One arginine stands out in this site: a long, positively charged side chain on a helix, in a surface otherwise rich in alanine and glycine. It belongs to a bacterial protein, the Activator of Hsp90 ATPase homologue 1/2-like C-terminal domain-containing protein, or perhaps one domain of it. The binder is a nanobody, numbered here straight along its chain.

Target sequence: MAGPVSDEAVRSATGRDWEGWFGILAAAETGSEWSHRRLVELLKAGHVDTVSAWWRQMIVTRYEQHVGRRRAGQTLDTGFQVGVRRTLDAPVTEAWEALLAPGGLAAWLGADLEIEEGAHYGDPGGAHGQVRVVVPGDRLRLTWQPGDWPRASTLQVRVSSAGERRSVVSFHHEHLPDEAAREAMRTRWRSALDALADAAAG
Starting nanobody sequence: EVQLVESGGGQVETGGSLRLSCQASGSTDGIYRMAWFRQRPGKEREFVATISLKRGRTTYGSSVKGRFTISRDNAKSTVYLQMNSLKPEDTAVYYCYALWPYGSSWGQGTQVTVSS

Folding the sequences together gives this model.
């Protein structure tokens, strides 16, 4: 687990140090305890161009800890996570091949990739990352970082048997920065799985 | 939200050419990759071509490589599919697909019919 984010890090990323942000939030709520969501919306309304969604969550979480509303560790870097899965009418080998074919990569990854541990991927404007684990016919683990995220998340794509003619493809995405990101990625991975299920059913 | 509208489909003879267009509208600034897929009669949807909007890199399905060309016009938020040397096997509904970091969108499709 990484240590606390420094004043230098938050200043570089957002234009203010921790004391500056705490002052803004304290002044806004004026002795009334605002909800986490309301504090995040305040930052969104006033600072959308300079503070990413992830940094807004971090700033509010750290403020809540600072004023005693949140225990240290409640918002540690476990982040948000999401899992989606779909049964395909194809055996594991065909599902794995469909996942990594150009059509599969176009649908779920949105980038060109040579599947090998250590390989990098990412188009400008999309998420970038690196392949961490490849177990052929079984699973792929990679980092996933859109340009506005301060750190990478972890995506694991797994294929498992559901019988000789069927398989399950699972996406598990961890270290997501907030609930909005989690729901957006849930939708994206479900759409990708639907496209893969259509392709594999042949 | 992103809306995709395909156009340029129609009927053409074997050996002919067609050019499909797909225009994106709505919140298009985040779109970084677009693609064409198709669904032939009685078949599953299959990959045709994809293009990275910033770099212009392209990848093609094996059945269309050498005959089809995907291209982009970023100022118009539009991608094209130039289809040459068309065969009856290319008869399909052609779908546009767009990706941004947090989502994706499909078009409604445009019919291409290649007659003998």
């Amino acid at each position: 687990m990484a240590g606390p984010v420094s004043d230098e890090a938050v200043r570089s990323a957002t234009g203010r140090d921790w004391e500056g942000w705490f002052g803004i939030l304290a002044a806004a709520e004026t002795g009334s305890e605002w909800s986490h969501r309301r504090l995040v919306e305040l930052l969104k309304a006033g600072h959308v161009d300079t503070v990413s969604a992830w940094w807004r969550q971090m700033i509010v979480t750290r403020y809540e800890q600072h004023v005693g509303r949140r225990r240290a560790g409640q918002t540690l870097d476990t982040g948000f996570q999401v899992g989606v899965r779909r049964t395909l009418d194809a055996p594991v080998t065909e599902a794995w091949e469909a996942l990594l074919a150009p059509g599969g990569l176009a649908a779920w990854l949105g980038a060109d990739l040579e599947i090998e541990e250590g390989a990098h991927y990412g188009d400008p404007g999309g998420a970038h990352g690196q392949v961490r684990v490849v177990v052929p016919g079984d699973r792929l683990r990679l980092t996933w970082q859109p340009g506005d995220w301060p750190r990478a998340s972890t995506l694991q794509v797994r294929v498992s048997s559901a019988g000789e003619r069927r398989s399950v493809v699972s996406f598990h995405h961890e270290h997501l920065p907030d609930e909005a990101a989690r729901e957006a990625m849930r939708t994206r991975w479900r759409s990708a799985l639907d496209a893969l299920a259509d392709a594999a059913a042949g | 939200e992103v809306q995709l509208v395909e156009s340029g489909g129609g009927q053409v003879e074997t050996g002919g050419s067609l050019r499909l267009s797909c225009q994106a509208s709505g919140s298009t600034d985040g779109i970084y990759r677009m693609a064409w897929f198709r669904q032939r009669p009685g078949k599953e949807r299959e990959f045709v071509a994809t293009i990275s909007l910033k770099r212009g890199r392209t990848t093609y399905g094996s059945s269309v490589k050498g005959r089809f060309t995907i291209s982009r016009d970023n100022a118009k938020s539009t991608v094209y599919l130039q289809m040459n040397s068309l065969k009856p096997e290319d008869t399909a509904v052609y779908y546009c697909y767009a990706l941004w970091p947090y989502g994706s969108s499909w078009g409604q499709g445009t019919q291409v019919t290649v007659s003998s």

That arginine is the target's Arg188. In the starting model, nanobody Tyr32 hydrogen-bonds to it, Leu99 lies against it, and Trp100 and Pro101 reach it through their backbones. Nearby, nanobody Arg33 forms a salt bridge with target Asp123, and nanobody Tyr102 meets target Trp149.

The structures and the binding effects below are all model predictions, and experiments could disagree. Each mutant is compared with the running best, and its replacement is kept only if stronger binding is predicted.

## Ser104Ile

Ser104 sits in CDR3 of the starting design, where it hydrogen-bonds to target Ser191. The replacement is a larger, greasy side chain. Assess whether the Ser104Ile mutant is likely to gain or lose affinity for the target.

Prediction: Likely to lose affinity. The starting design remains the running best. Ile104 lies against target Arg188 and Ser191, but the hydrogen bond is gone. The likely reason is polarity: isoleucine cannot replace what the serine hydroxyl offered.

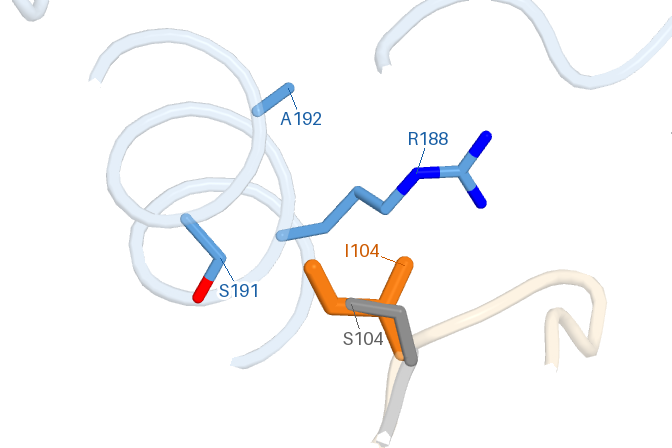
Ser104Ile beside target Arg188, Ser191 and Ala192, with the old side chain gray, the new one orange and target residues blue. These views use one predicted model apiece and draw its polar contacts as dashes; a bond that most other predictions lack is treated as absent in the text.

## Arg33Tyr

Arg33, in CDR1, forms a salt bridge with target Asp123. It also lies against target Gly110 and hydrogen-bonds to that residue's backbone. Would the Arg33Tyr mutant be preferred over the running best for engaging the target?

Prediction: No, the running best is expected to bind far better, and it stays in place. The model finds no binding arrangement it can trust for Tyr33, so there are no new contacts to read. A rigid aromatic ring probably suits this spot poorly.

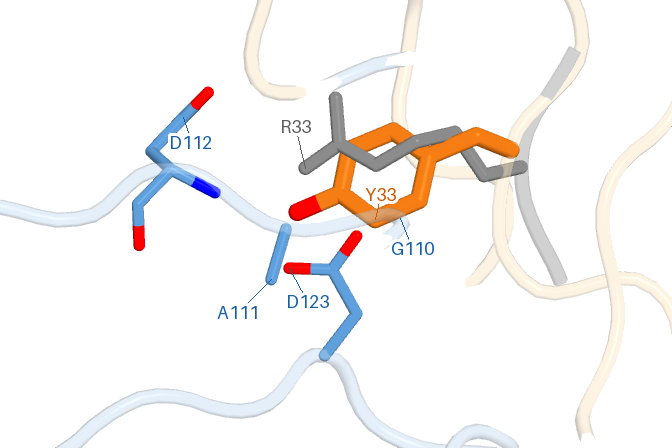
Arg33Tyr laid onto the earlier design's pose, near target Gly110, Ala111, Asp112 and Asp123.

## Pro101Ile

Pro101, in CDR3, makes a backbone hydrogen bond to target Arg188; its side chain has no listed contact. Could I trouble you to assess whether Pro101Ile turns this nanobody into a better or a worse binder?

Prediction: A better binder, by a large margin. Ile101 is carried forward. It keeps the backbone hydrogen bond and now lies against target Gly126, Ala127, Trp144 and Pro146. Nanobody Tyr102 also gains contact with target Met185, though it loses its hydrogen bond to Asp148, and Ser104 loses its own to Ser191. The gain probably comes from the larger apolar side chain covering more of an apolar surface.

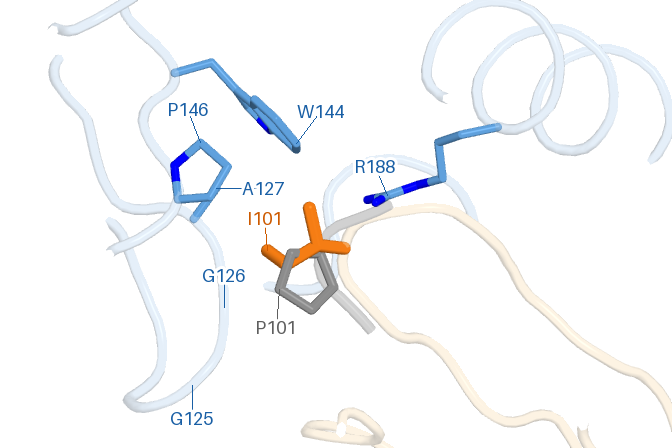
Pro101Ile beside target Gly125, Gly126, Ala127, Trp144, Pro146 and Arg188.

## Ser104Gly

With Ile101 in place, nanobody Ser104 makes only slight contact with target Ser191. This replacement removes the side chain altogether. Assess whether the Ser104Gly mutant is likely to gain or lose affinity for the target.

Prediction: Likely to lose affinity, and heavily. Ser104 stays in the running best. Gly104 keeps the same slight contact with target Ser191, so the contacts do not explain the size of the predicted loss.

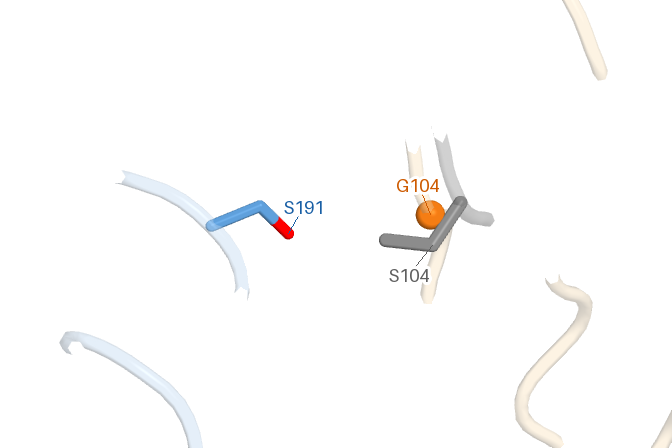
Ser104Gly beside target Ser191.

## Thr59Ser

Thr59 lies in CDR2 and hydrogen-bonds to target Asp112. Serine keeps the hydroxyl but is smaller by one methyl group. Would the Thr59Ser mutant be preferred over the running best?

Prediction: No, the running best is expected to bind better, so threonine stays. Ser59 is left with only a marginal contact to Asp112, while nanobody Phe37 picks up target Gly103. The lost hydrogen bond is the likeliest cause.

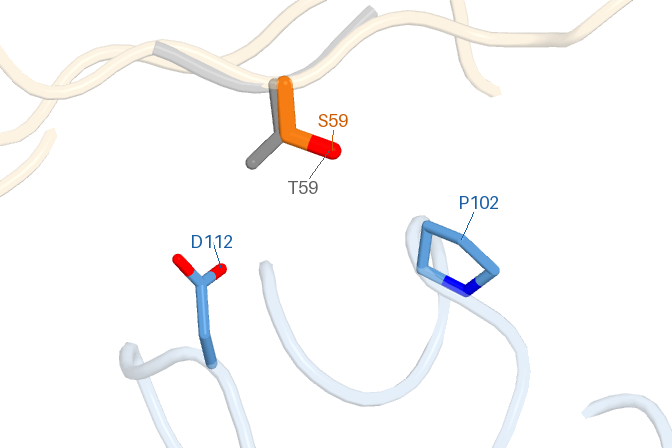
Thr59Ser near target Pro102 and Asp112.

## Tyr102Arg

Tyr102, in CDR3, hydrogen-bonds to target Trp149 and rests against target Ala184 and Met185. The replacement trades an aromatic ring for a charged chain. Could I trouble you to assess whether Tyr102Arg makes this a better or a worse binder?

Prediction: A much worse binder. The running best does not change. The modelling gives no dependable placement for this mutant, and so no contacts to compare. Putting a positive charge where a ring met alanine and methionine is a likely part of the problem.

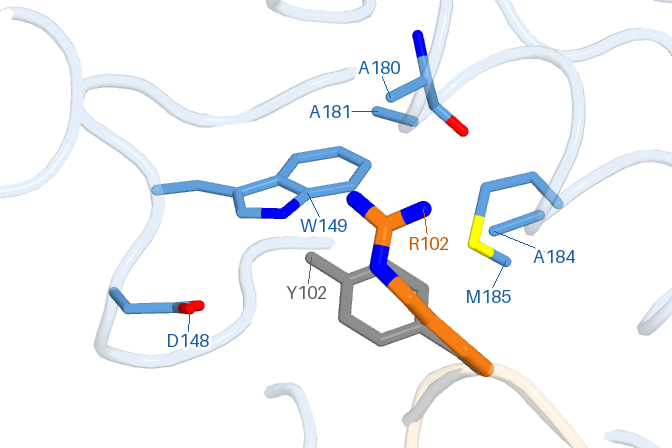
Tyr102Arg laid onto the earlier design's pose, near target Asp148, Trp149, Ala180, Ala181, Ala184 and Met185.

## Thr59Phe

Position 59 in CDR2 comes up again, with Thr59 still hydrogen-bonded to target Asp112. Phenylalanine is much larger and has no hydroxyl. Assess whether the Thr59Phe mutant is likely to gain or lose affinity for the target.

Prediction: Likely to lose affinity, by a wide margin. Thr59 remains. Phe59 lies against target Pro102 and gives up Asp112. As with serine, the hydrogen bond disappears, which probably matters here too.

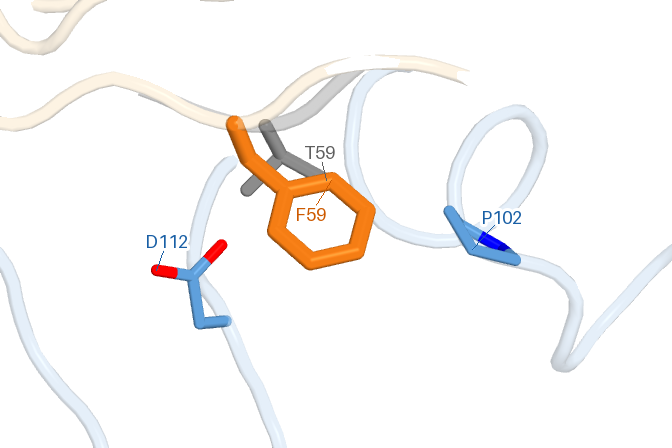
Thr59Phe beside target Pro102 and Asp112.

## Tyr32Trp

Tyr32, in CDR1, lies against target Gly110, Asp123, Gly125 and Gly126. Tryptophan is also aromatic, but larger. Would the Tyr32Trp mutant be preferred over the running best for engaging the target?

Prediction: No, the running best is modelled as the better binder, and Tyr32 is kept. Yet Trp32 holds all four contacts and adds a hydrogen bond to the backbone of target Gly110. The contacts therefore do not account for the result.

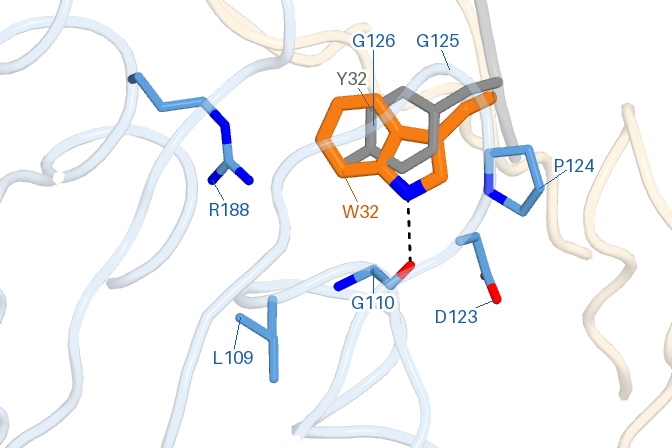
Tyr32Trp beside target Leu109, Gly110, Asp123, Pro124, Gly125, Gly126 and Arg188.

## Tyr97Gln

Tyr97, in CDR3, rests on target Ala107 and hydrogen-bonds to its backbone. Glutamine is polar and can still hydrogen-bond, but it has no ring. Could I trouble you to assess whether Tyr97Gln yields a better or a worse binder?

Prediction: A much worse binder. Tyr97 stays. No reliable pose emerges for the mutant, so its contacts cannot be described. The loss of the aromatic surface that covered Ala107 is a plausible reason.

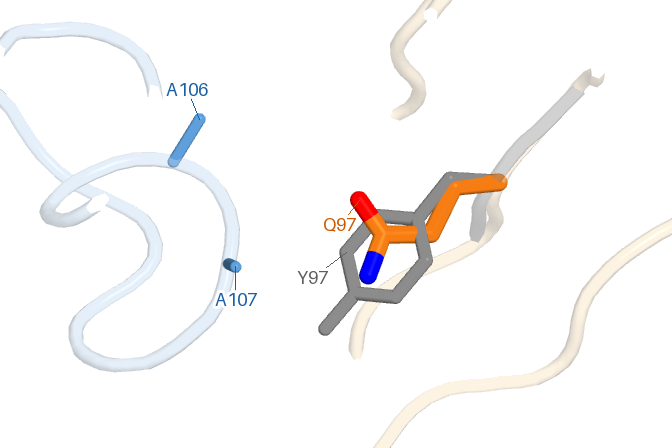
Tyr97Gln laid onto the earlier design's pose, near target Ala106 and Ala107.

## Arg55Tyr

Arg55, in CDR2, touches only target Pro124 at this stage. The replacement removes its charge and adds a ring. Assess whether the Arg55Tyr mutant is likely to gain or lose affinity for the target.

Prediction: Likely neither; affinity probably holds. With no predicted advantage, the replacement is not carried forward. Tyr55 rests against the same proline, which fits the lack of change.

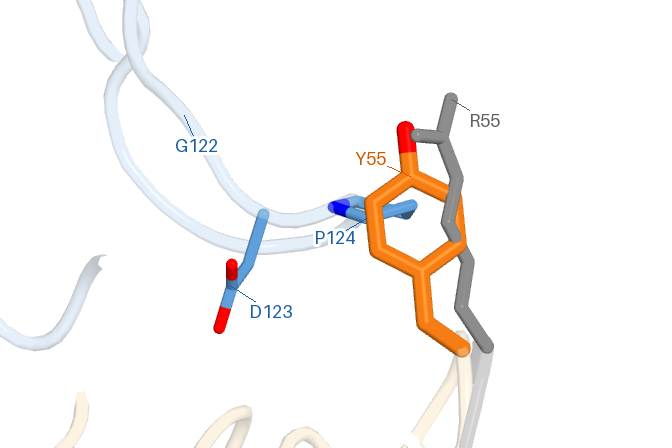
Arg55Tyr near target Gly122, Asp123 and Pro124.

## Arg33Asn

Arg33 in CDR1 still has its salt bridge to target Asp123 and its contacts with Gly110. Asparagine is shorter and uncharged, but polar. Would the Arg33Asn mutant be preferred over the running best?

Prediction: Yes, it is expected to bind better. Asn33 joins Ile101 in the running best. Asn33 itself touches only target Gly110, and nanobody Tyr32 loses Asp123. Meanwhile Arg55 forms a salt bridge with Asp123 and a hydrogen bond to the backbone of Gly122, and Thr59 meets Pro102. Perhaps the smaller residue costs little because Arg55 now supplies the charge opposite Asp123.

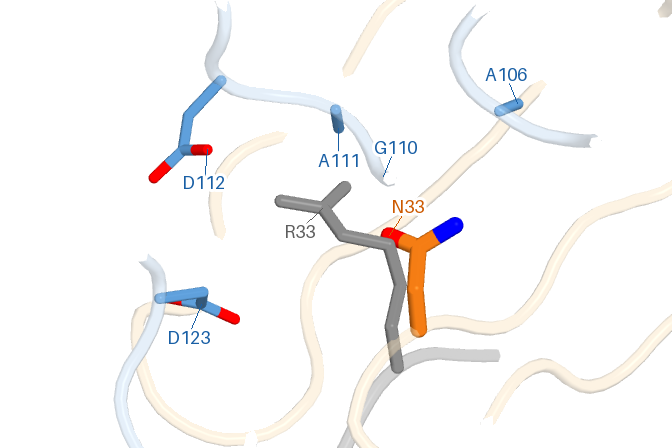
Arg33Asn near target Ala106, Gly110, Ala111, Asp112 and Asp123.

## Tyr102Phe

Tyr102 in CDR3 hydrogen-bonds to target Trp149 and sits against Ala184 and Met185. Phenylalanine keeps the ring and drops only the hydroxyl. Could I trouble you to assess whether Tyr102Phe gives a better or a worse binder?

Prediction: A much worse binder. The running best keeps Tyr102. Again the model commits to no pose, leaving no contacts to compare. Since the hydroxyl is all that was removed, its hydrogen bond is probably important.

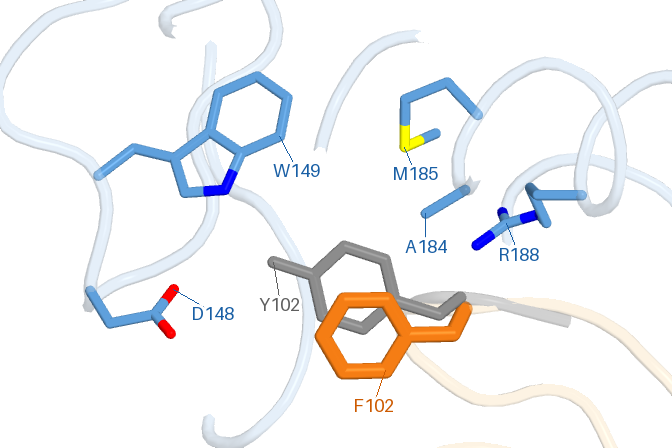
Tyr102Phe laid onto the earlier design's pose, near target Asp148, Trp149, Ala184, Met185 and Arg188.

## Lys54Phe

Lys54, in CDR2, lies against target Pro124. The replacement exchanges a charged chain for an aromatic one. Assess whether the Lys54Phe mutant is likely to gain or lose affinity for the target.

Prediction: Likely neither; affinity probably holds. Lys54 stays in the running best. Phe54 leaves Pro124 and covers target Gly125 and Gly126 instead. One modest contact seems to stand in for another.

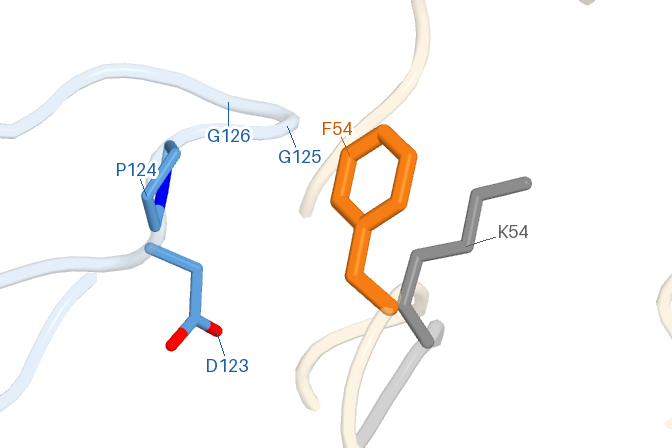
Lys54Phe near target Asp123, Pro124, Gly125 and Gly126.

## Asn33Tyr

Asn33, the CDR1 residue now in the running best, rests on target Gly110. Tyrosine returns to this position, this time replacing asparagine. Would the Asn33Tyr mutant be preferred over the running best for engaging the target?

Prediction: No, the running best is expected to bind far better. Asn33 is retained. Tyr33 still touches Gly110, but the nanobody's whole pose shifts and Tyr97 loses its contact with target Ala195. The bulky ring is the likely culprit, as it may be in Arg33Tyr.

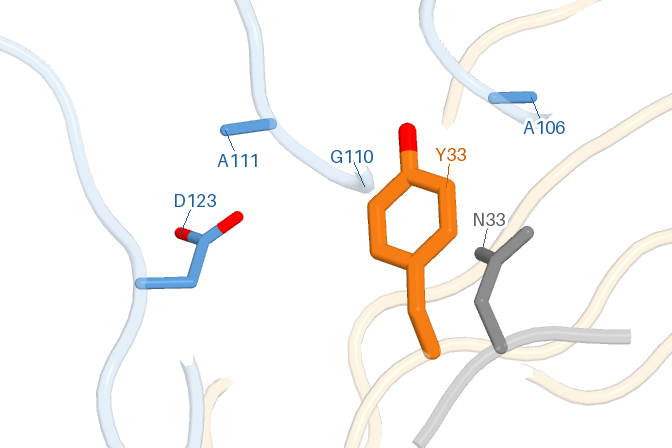
Asn33Tyr near target Ala106, Gly110, Ala111 and Asp123.

## Thr50Asp

Thr50, in CDR2, lies against target Ala106. Aspartate is similar in size but carries a negative charge. Could I trouble you to assess whether Thr50Asp turns this nanobody into a better or a worse binder?

Prediction: A much worse binder. Thr50 stays. The model cannot settle on how this mutant would sit, so no new contacts can be given. A charge facing an apolar alanine is the probable trouble.

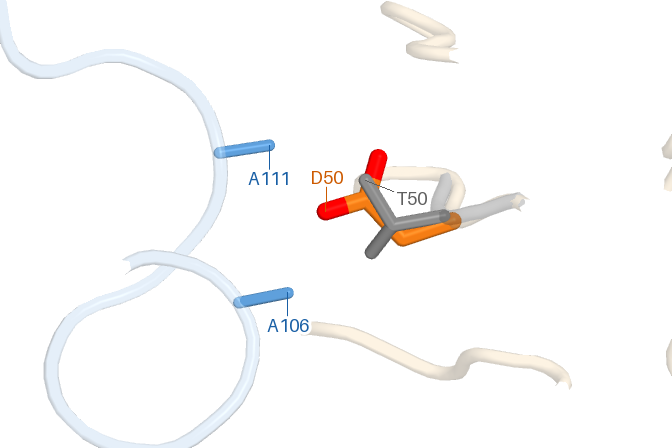
Thr50Asp laid onto the earlier design's pose, near target Ala106 and Ala111.

## Arg57Lys

Arg57, in CDR2, rests against target Asp112. Lysine keeps the positive charge on a different side chain. Assess whether the Arg57Lys mutant is likely to gain or lose affinity for the target.

Prediction: Likely neither; affinity probably holds. Arg57 remains in the running best. Lys57 only grazes Asp112, and nanobody Tyr97 loses target Ala195. The preserved charge may be why these small losses cost nothing overall.

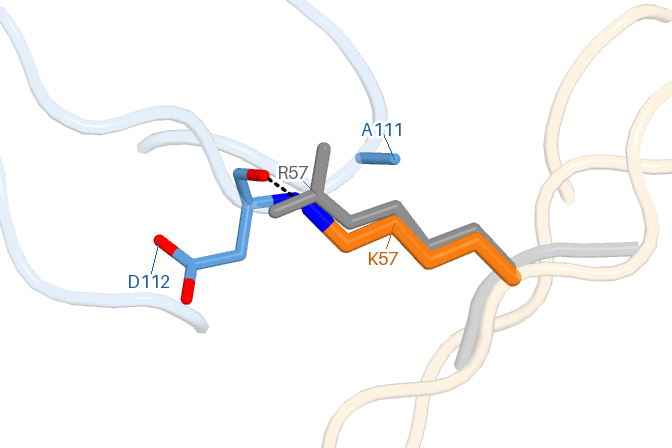
Arg57Lys near target Ala111 and Asp112.

## Arg55Gly

Arg55 in CDR2 now has more to lose: a salt bridge with target Asp123, a hydrogen bond to the backbone of Gly122 and contact with Pro124. Glycine has no side chain to maintain them. Would the Arg55Gly mutant be preferred over the running best?

Prediction: Yes, it is expected to bind better. Gly55 is carried forward with Ile101 and Asn33. Gly55 has only a faint contact with Pro124, but Asn33 now hydrogen-bonds to Asp123 and to the backbone of Gly110, and Arg57 meets target Ala111. Asn33 probably takes over the polar role at Asp123.

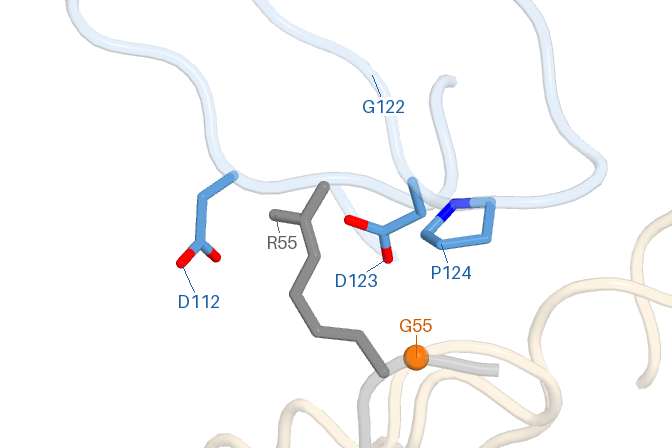
Arg55Gly near target Asp112, Gly122, Asp123 and Pro124.

## Ser104Asn

Ser104 in CDR3 still makes only slight contact with target Ser191. Asparagine is larger and also polar. Could I trouble you to assess whether Ser104Asn gives a better or a worse binder?

Prediction: Neither; it is expected to stay comparable. Ser104 is therefore kept. Asn104 lies against Ser191 and hydrogen-bonds to its backbone, yet these added contacts bring no predicted gain, and the model does not show why.

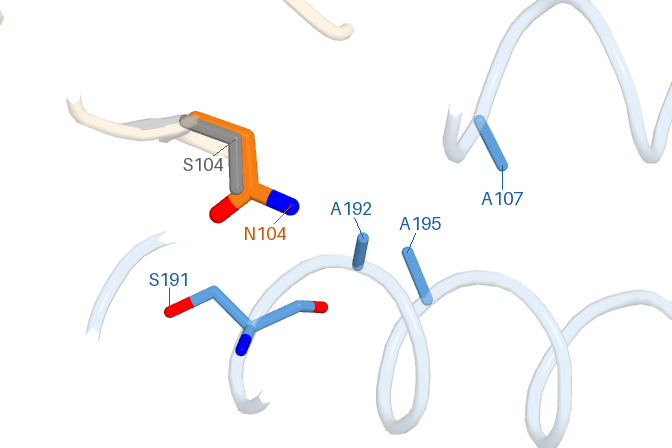
Ser104Asn near target Ala107, Ser191, Ala192 and Ala195.

## The overall best

The best design overall is Pro101Ile/Arg33Asn/Arg55Gly, predicted to bind far better than the starting nanobody.

Final nanobody sequence: EVQLVESGGGQVETGGSLRLSCQASGSTDGIYNMAWFRQRPGKEREFVATISLKGGRTTYGSSVKGRFTISRDNAKSTVYLQMNSLKPEDTAVYYCYALWIYGSSWGQGTQVTVSS

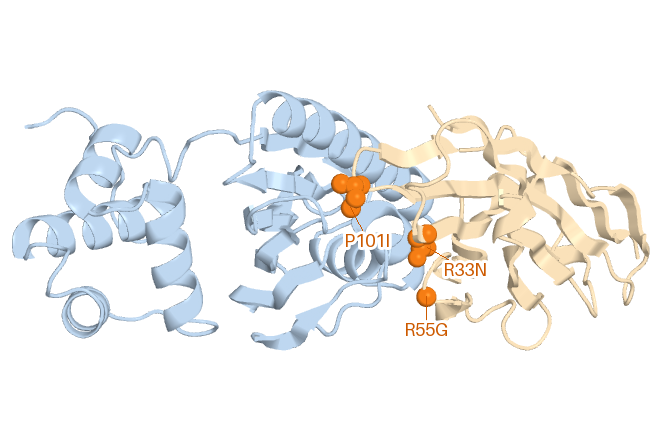
The whole final complex, with the target pale blue, the nanobody pale orange and the side chains that differ from the start shown as orange spheres.

## What this target wants from a binder

The predictions favor a CDR3 that brings aromatic and apolar side chains to the surface around target Arg188. Tyr102 appears to need both its ring and its hydroxyl, since arginine and phenylalanine each cost a great deal. Tyr97 should probably stay aromatic, though only glutamine was tried. At position 101, isoleucine suits the apolar patch formed by target Gly126, Ala127 and Pro146. At 104, serine and asparagine are comparable, while isoleucine is worse and glycine much worse, so a small polar residue looks safest.

In CDR1, tyrosine is favored over tryptophan at 32. Position 33 wants a compact polar residue facing target Gly110 and Asp123; tyrosine fails there in both backgrounds tried.

In CDR2, threonine is favored at 59 over both serine and phenylalanine, and a negative charge at 50 is best avoided beside target Ala106. Position 54 tolerates lysine or phenylalanine. Position 57 accepted lysine before Gly55 arrived, but in the final model Arg57 forms salt bridges with target Asp112 and Asp123, so arginine is the cautious choice. Glycine at 55 helps when Asn33 is present; its effect beside Arg33 is untested.

The broader lesson is that more contacts do not always mean stronger predicted binding. Trp32 and Asn104 both add contacts without a predicted gain, while Gly55 gives up several of its own and the design is still predicted to improve.